Q: The target is an SRPBCC domain-containing protein from Marinobacter, and the binder is a minibinder of 70 residues. Here are the two starting sequences.
Target sequence: MSTPDVEVGIDIDAGAEVVWKILSDFEHWDDWHGPGIEIKKNDERPEKLIFRAGPLPVTINLFGVKVVDGKSIEWTGALPLSRSLLHGKRKLILEETSKGSCRFTQKESFFGLVSPLFRKKLSALYQKNYSQFNENMKSIAESQSNQ
Starting binder sequence: GLLQFLMQMLQVLYFFIRVLFSPEGDPGDDDDDEGLSPEDKELKRRQRAMLAFLEAAYRIVQRAAIRAAQ

In silico complex, binder last:
């Protein structure tokens, strides 16, 4: 049994189909989330995330991308040249709770040779960033679902 | 090539330093150091200095890589 290092969820007053359309439109994450995603046209699977929050861009290479339409997205993310040292397995989960309502949850666990050294600080950082991601998703999904 | 490899190494090191040397429990805290212990203030000062050095190094390598590609 693995308990994730990071788990954050949010209840959204919008249909799961609205949230899924926004979530799966990887090319437009910059419009509401902030960090850019570069998508290769091979099965429309994302290949890397580029974060431009600091003075240097941070590239996260994505591996093992798996999309279950309408339900979940998961991948392994690692900085260049360092996958064996530190990587994260991320899962984004969408669950309909009732008609017009859903719960969106993100989970991540850290792995690699130095992950114990970084786990606590990475967990805190990702908790903050993924909570903000969830709030942004809620805001735009509810805006599009209602007037 | 070598210059691109160096840029990637600097990005990775920048990330590790930013995460590893952050004050406990709240990476990316506000700009105000007022509530921090003397030890945490020194840690943040060293983190900021190391990150500034790495940013400068990255910019030098980046400019060299641009020239080499032209």
């Amino acid at each position: 049994m693995s308990t994730p290092d990071v788990e954050v969820g949010i209840d959204i007053d919008a249909g799961a189909e609205v949230v899924w359309k926004i979530l799966s439109d990887f090319e437009h994450w910059d419009d509401w989330h902030g960090p850019g995603i570069e998508i290769k046209k091979n099965d429309e699977r994302p290949e890397k995330l580029i974060f431009r929050a600091g003075p240097l861009p941070v590239t996260i290479n994505l591996f093992g991308v798996k999309v279950v339409d309408g339900k979940s997205i998961e991948w392994t993310g690692a900085l260049p040249l360092s996958r064996s040292l530190l990587h994260g397995k991320r899962k984004l989960i969408l669950e309909e709770t009732s008609k017009g309502s859903c719960r969106f949850t993100q989970k991540e666990s850290f792995f690699g040779l130095v992950s114990p050294l970084f786990r606590k600080k990475l967990s805190a950082l990702y908790q903050k960033n993924y909570s903000q991601f969830n709030e942004n998703m809620k805001s735009i999904a509810e805006s599009q679902s209602n007037q | 090539g070598l210059l691109q490899f160096l840029m990637q190494m600097l990005q990775v090191l920048y990330f590790f330093i930013r995460v590893l040397f952050s004050p406990e429990g709240d990476p990316g805290d506000d700009d105000d150091d007022e509530g921090l212990s003397p030890e945490d203030k020194e840690l943040k000062r060293r983190q900021r200095a190391m990150l500034a050095f790495l940013e400068a190094a990255y910019r030098i390598v980046q400019r060299a890589a641009i020239r080499a590609a032209q």
What kind of protein is this, and what does the binding site look like?

A: SRPBCC proteins share a fold in which a curved sheet wraps around a long helix, often enclosing a greasy pocket. The site here is largely nonpolar. Target loops supply Pro55, Leu56 and Pro57, then Leu79, Pro80 and Leu81, and a target helix adds Leu117, Phe118, Leu122 and Leu125. Target Lys120 and Lys121 put positive charge on that same helix.

Everything discussed here, structures and outcomes alike, is an in silico prediction resting on a model's own scoring of the interface; nothing has been measured.

Q: How does the starting binder sit on that surface?

A: Mostly through its first helix. Binder Phe5, Gln8, Val12 and Phe15 cover the target's Leu79 to Leu81 stretch, with Phe15 also reaching Leu122. Phe16, Val19 and Leu20 lie against Phe118 and its neighbours. In the loop that follows, the backbone of Ser22 hydrogen-bonds to Lys121 and Glu24 forms a salt bridge with Lys120. At the other edge, Tyr14 and, from the second helix, Glu55, Tyr58 and Arg59 gather around target Pro55 and Leu56.

Q: Take Glu55 first. What does Glu55→Asp do, keeping the charge but shortening the side chain?

A: It is predicted to weaken binding, so Glu55 stays. Glu55 rests on target Pro55 and Leu56, whereas the model cannot place Asp55 reliably. The likely reason is length: Asp is one carbon shorter and may not cover the same surface.

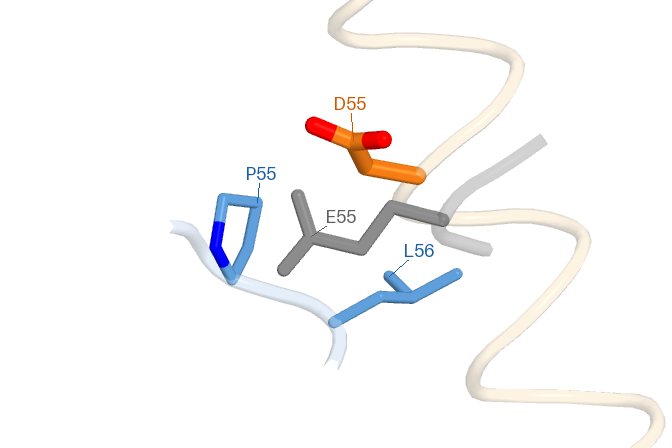
Glu55→Asp laid onto the earlier design's pose, with the old side chain gray, the new one orange and target residues Pro55 and Leu56 blue. Each close-up shows one of several predicted models, with close polar atoms joined by dashes; the discussion ignores those that don't recur across predictions.

Q: The next round pairs two substitutions, Val19→Gln/Glu55→Pro. One is in the middle of the first helix, the other in the second. What happens?

A: The pair is predicted to be deleterious, and neither change is kept. Val19 had been packed against target Phe118, Lys121 and Leu122, and Glu55 against Pro55 and Leu56; neither replacement gets a dependable position. Polar Gln is a poor match for Phe118 and Leu122, and proline tends to disrupt helices, so either could plausibly contribute. The round cannot separate them.

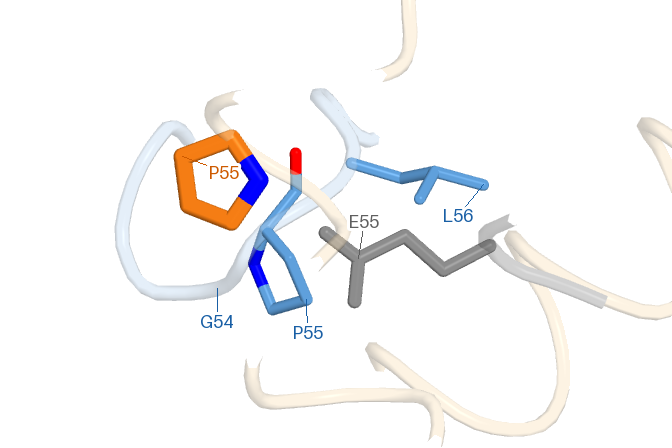
Glu55→Pro laid onto the earlier design's pose, with target residues Gly54, Pro55 and Leu56.

Q: What about Tyr58→Asn, a few residues further along the second helix?

A: That substitution is predicted to impair binding, and Tyr58 remains. The tyrosine packs against target Leu56, a contact that cannot be confirmed for Asn58. Asn is smaller and more polar and lacks the aromatic ring, which probably makes it a weaker partner for a leucine.

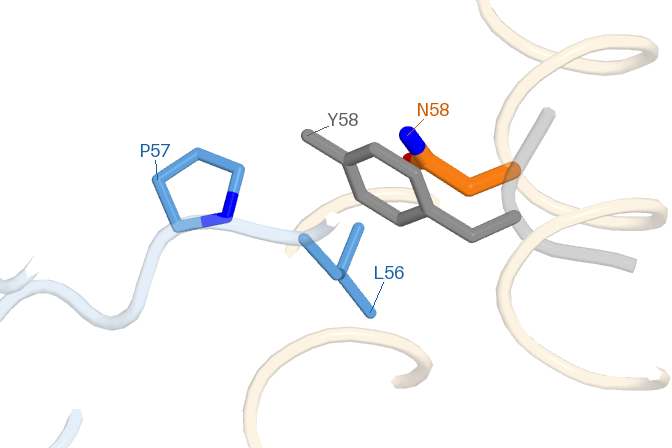
Tyr58→Asn, with target residues Leu56 and Pro57.

Q: Phe16 sits in the first helix among target Leu79, Leu86 and Phe118. Does Phe16→Gln work there?

A: No, it is predicted to be damaging, and the starting sequence is still the best design so far. All three of Phe16's target neighbours are nonpolar, and the model gives Gln16 no trustworthy placement among them. An amide group would probably lose water there without gaining a good partner.

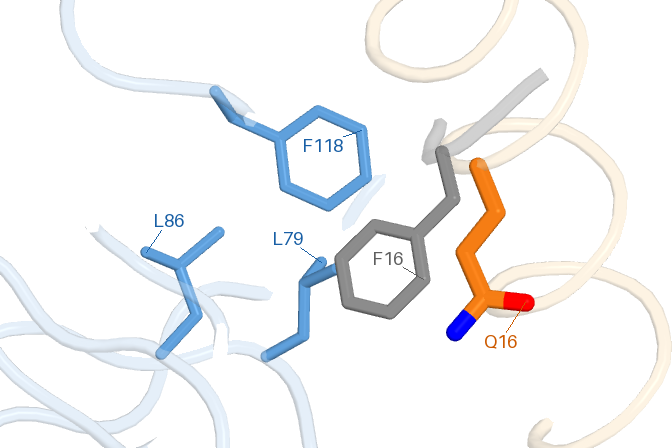
Phe16→Gln, with target residues Leu79, Leu86 and Phe118.

Q: Back to position 55, this time with Glu55→Gln. The length is the same, but the charge is gone. How does that fare?

A: It is predicted to be beneficial, and Gln55 is carried forward. Gln55 keeps the contacts with target Pro55 and Leu56, although nearby Arg59 loses its hydrogen bond to the backbone of Pro55. A reasonable inference is that Gln retains the reach that Asp lacks while no longer holding a negative charge against a nonpolar patch.

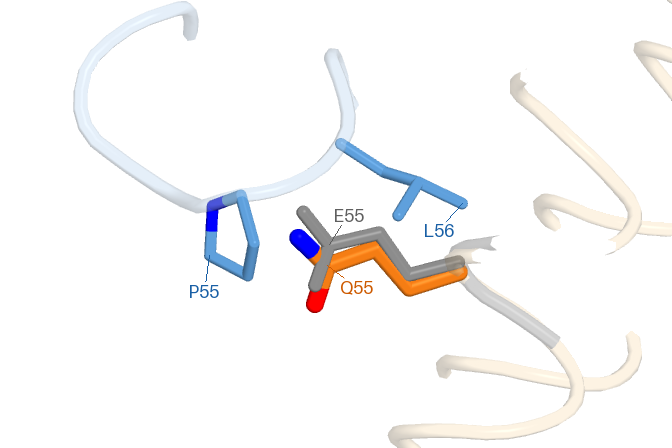
Glu55→Gln, with target residues Pro55 and Leu56.

Q: With Gln55 in place, what does Leu20→Met do near the end of the first helix?

A: It is predicted to weaken binding, so Leu20 is retained. Leu20 touches target Leu117 and Phe118; Met20 keeps only Phe118. The backbone hydrogen bond to Lys121 is present either way, so the visible difference is the lost leucine contact. Met's more flexible side chain may simply fill this spot less well.

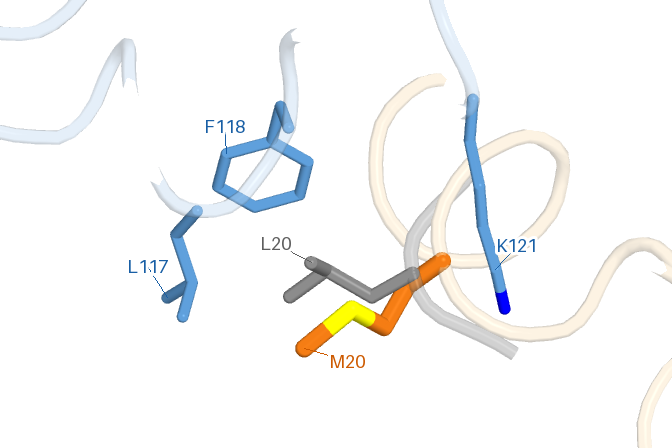
Leu20→Met, with target residues Leu117, Phe118 and Lys121.

Q: Now Tyr14→Glu, which swaps an aromatic ring for a charged side chain beside target Pro55 and Leu56. What is the prediction?

A: This one is predicted to strengthen binding, and Glu14 joins Gln55 in the best design so far. The contacts do not readily explain it. Glu14 touches only Leu56, and Leu20 loses both its Leu117 contact and its backbone hydrogen bond to Lys121. Elsewhere, Phe16 gains target Ser82, while Glu24 moves its salt bridge from Lys120 to Lys128 and now rests on Ala124. Small shifts across the interface may matter more than position 14 itself.

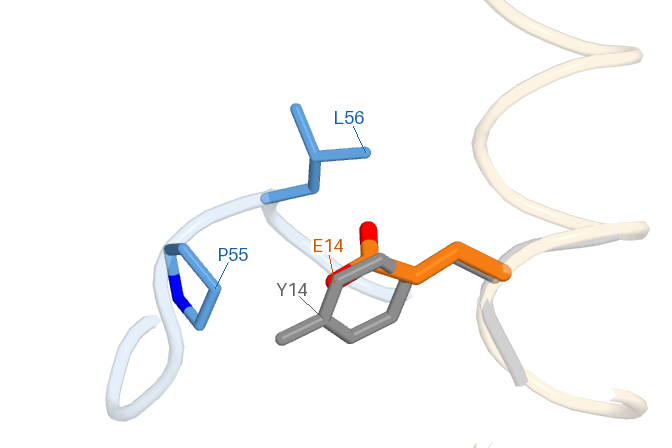
Tyr14→Glu, with target residues Pro55 and Leu56.

Q: Arg59 no longer has a steady contact with the target. Does that make Arg59→Pro harmless?

A: Far from it: the substitution is predicted to be strongly deleterious, and Arg59 stays. Since Arg59 was contributing no steady contact, the loss cannot be put down to one. Position 59 lies within the second helix, where proline probably disturbs the binder's own fold, and the model no longer places the residue with confidence.

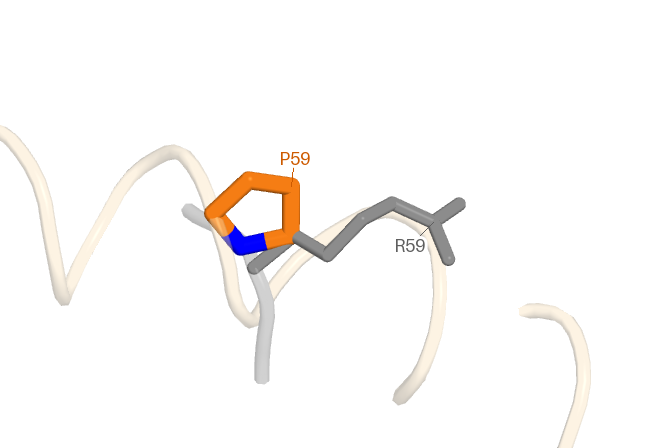
Arg59→Pro laid onto the earlier design's pose, with no target residue close enough to be drawn.

Q: The following round changes four residues together: Phe5→Ser/Glu24→Gln/Met50→Leu/Leu54→Ala. What is the result?

A: Together they are predicted to impair binding severely, and none is adopted. Before the change, Phe5 packs against target Leu81, Glu24 contacts Ala124 and pairs with Lys128, Met50 lies on Leu117, and Leu54 just grazes Phe118. None of the four replacements is positioned reliably. Losing nonpolar bulk at positions 5 and 54 and a charge at position 24 could each hurt, but the blame cannot be divided.

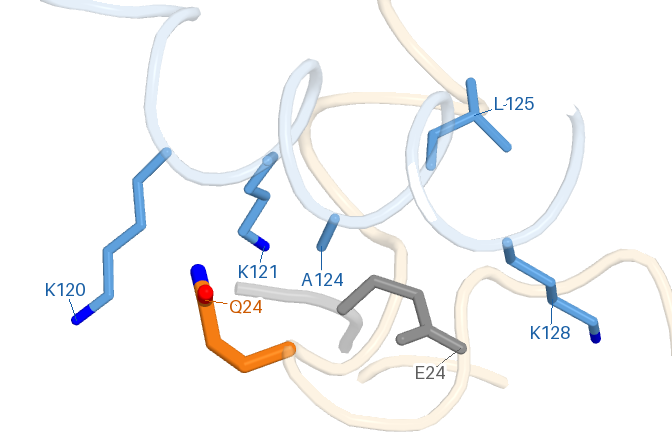
Glu24→Gln, with target residues Lys120, Lys121, Ala124, Leu125 and Lys128.

Q: Arg46, in the second helix, lies against target Leu117. Would an aromatic ring do better there, as in Arg46→Phe?

A: It is predicted to be highly damaging, so Arg46 is kept. Phe46 makes no steady contact with the target at all. Gln11 also loses Pro57 and Phe16 loses Ser82, while the return of Leu20's backbone hydrogen bond to Lys121 does not make up for it. A large nonpolar side chain without a partner is probably left exposed to water.

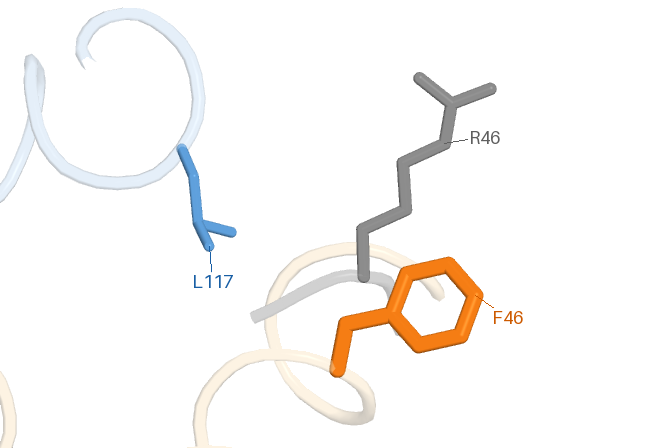
Arg46→Phe, with target residue Leu117.

Q: Pro23 is in the loop after the first helix, just brushing target Lys121. What does Pro23→Ser change?

A: Very little: it is predicted to be neutral, and Pro23 stays. Ser23 makes the same marginal contact with Lys121, which fits a residue that contributes little to the interface.

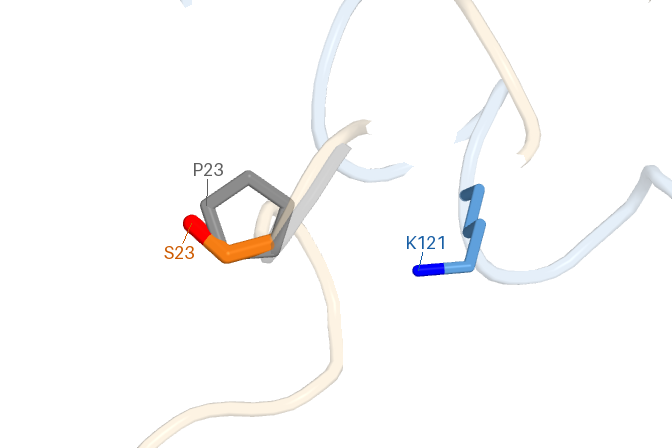
Pro23→Ser, with target residue Lys121.

Q: Next comes Glu14→Tyr/Phe21→Gln. The first restores the original tyrosine; the second alters a residue with no steady target contact. How do they do together?

A: The pair is predicted to be advantageous, and both are carried forward alongside Gln55. Tyr14 again covers target Pro55 as well as Leu56, while Gln21, like Phe21 before it, has no steady contact. Phe16 gives up Ser82. Because Tyr14→Glu was itself favored earlier, the tyrosine is not an obvious sole cause. Replacing a nonpolar side chain that has no target partner with a polar one may help, but the two effects are not isolated.

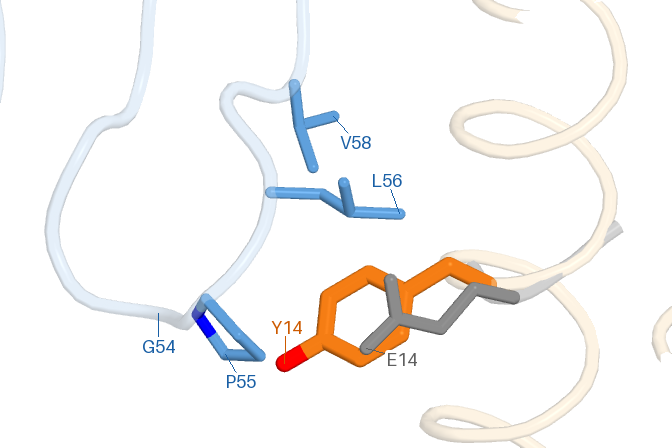
Glu14→Tyr, with target residues Gly54, Pro55, Leu56 and Val58.

Q: Position 16 rejected glutamine. What about Phe16→Met, which is still nonpolar?

A: It is predicted to be tolerated, with no real change, so Phe16 remains for now. Met16 keeps target Phe118 but loses Leu79 and Leu86. Nearby, Arg46 picks up Leu117 as Gln47 lets it go. Met's nonpolar character probably makes it acceptable where Gln was not.

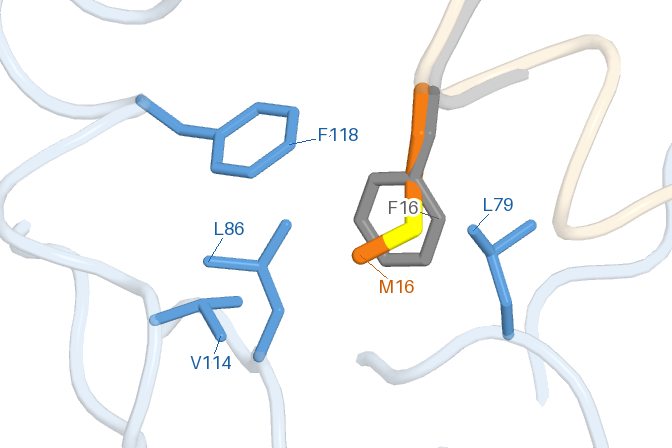
Phe16→Met, with target residues Leu79, Leu86, Val114 and Phe118.

Q: And Phe5→Met/Glu24→Asp, one at the start of the first helix and one in the loop?

A: The combination is predicted to be neutral, and neither is taken up. Met5 loses the steady contact Phe5 had with target Leu81. Asp24 trades Ala124 and the Lys128 salt bridge for contacts with Lys120 and Lys121, including a salt bridge to Lys121. Gln11 gains Val58 and Thr59, and Asp26 takes over from Asp40 in pairing with Lys120. These gains and losses may roughly cancel, with the acid at position 24 simply finding another lysine.

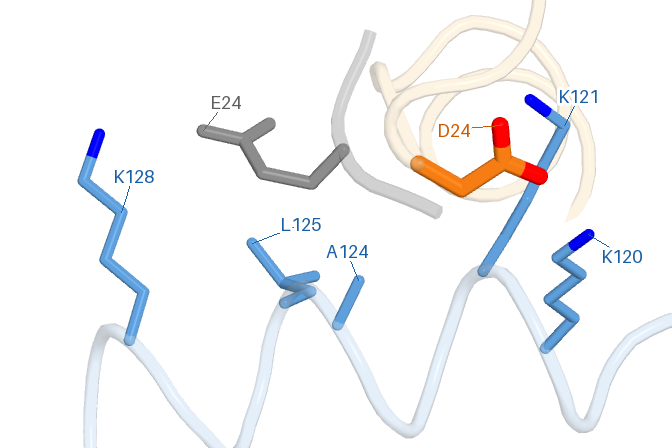
Glu24→Asp, with target residues Lys120, Lys121, Ala124, Leu125 and Lys128.

Q: Another four-part round: Phe16→Met/Glu24→Ala/Met50→Phe/Gln62→Arg. What does the model say?

A: As a set, these are predicted to improve binding, and all four enter the best design so far. Phe50 reaches target Val114, Leu117 and Phe118, where Met50 had only Leu117. Ala24 gives up the salt bridge to Lys128, but its backbone hydrogen-bonds to Lys121 and it touches Leu125. Val19 also shifts from Lys121 to Leu125. Met16 covers Leu86 and Phe118, and Arg62, like Gln62, has no steady contact. The broader nonpolar contact of Phe50 is a plausible contributor, particularly as Phe16→Met alone made no difference, but the round does not prove it.

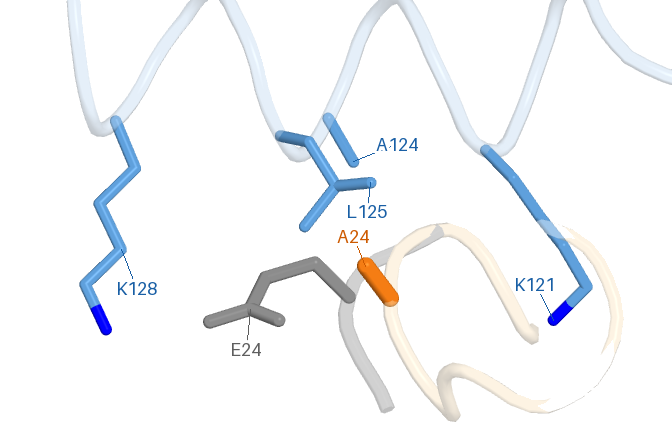
Glu24→Ala, with target residues Lys121, Ala124, Leu125 and Lys128.

Q: Then four changes along the first helix: Phe5→Met/Gln8→Met/Gln11→Val/Val12→Ala. Do they help?

A: They are predicted to be severely deleterious, and all four are rejected. The originals cover a continuous stretch of target: Phe5 on Leu81, Gln8 on Pro80, Val12 on Leu79 and Pro80, and Gln11 hydrogen-bonding through its side chain to the backbone of Thr59. None of the replacements is placed convincingly. Val cannot make that side-chain hydrogen bond and Ala is smaller than Val, so both are suspects, though the round does not single out a culprit.

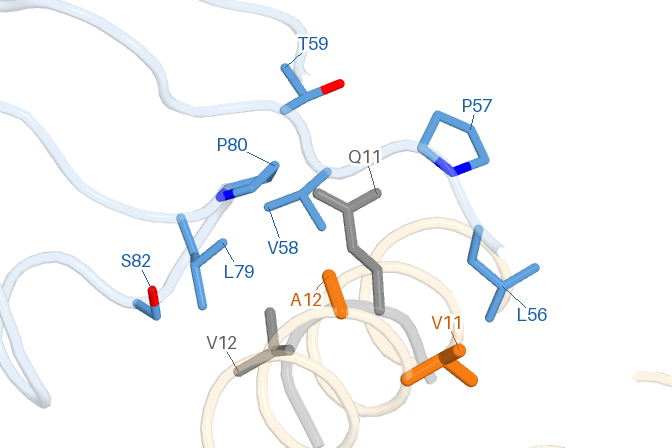
Gln11→Val and Val12→Ala, with target residues Leu56, Pro57, Val58, Thr59, Leu79, Pro80 and Ser82.

Q: Which design comes out on top, and how does it differ from the start?

A: The best overall is the one carrying Phe16→Met, Phe21→Gln, Glu24→Ala, Met50→Phe, Glu55→Gln and Gln62→Arg. It is predicted to be a much stronger binder than the starting design, and its modelled interface is confident. Whether it binds in reality is unknown.
Final binder sequence: GLLQFLMQMLQVLYFMIRVLQSPAGDPGDDDDDEGLSPEDKELKRRQRAFLAFLQAAYRIVRRAAIRAAQ

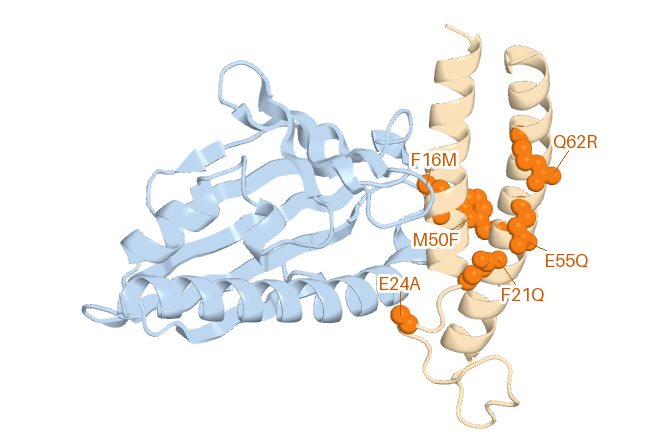
The whole final complex, with the target pale blue, the binder pale orange and the side chains that differ from the start shown as orange spheres.

Q: So what does this target want from a binder?

A: The predictions favor a nonpolar first helix with a few well-placed polar groups. Phe5, Gln8, Val12 and Phe15 cover target Leu79 to Leu81, and Gln11 reaches the backbone of Thr59. Changing 5, 8, 11 and 12 together is heavily penalized, though Met5 alongside Asp24 was tolerated.

Around target Phe118, position 16 accepts Phe or Met but not Gln, and Leu20 is preferred to Met. Val19 suits its nonpolar neighbours; Gln there was tried only alongside Pro55, in a losing pair.

On the second helix, Arg46 should not become Phe. Phe50 looks promising against Val114, Leu117 and Phe118, but its benefit came as part of a set.

The lysines offer charge pairing, which Asp26 and Asp40 provide in the final model, with Lys121 and Lys120 respectively. An acid at position 24 seems optional, since Ala24 belongs to the best design.

Near target Pro55 and Leu56, Gln55 is favored over Glu or Asp, and Tyr58 over Asn, although neither Gln55 nor Tyr58 is among the confident contacts of the final model. Position 14 remains open, because Tyr and Glu each did well in different settings.

Above all, the predictions advise against polar side chains facing the nonpolar patch, large nonpolar ones without a partner, and proline within the second helix, even where the residue it replaces does not touch the target.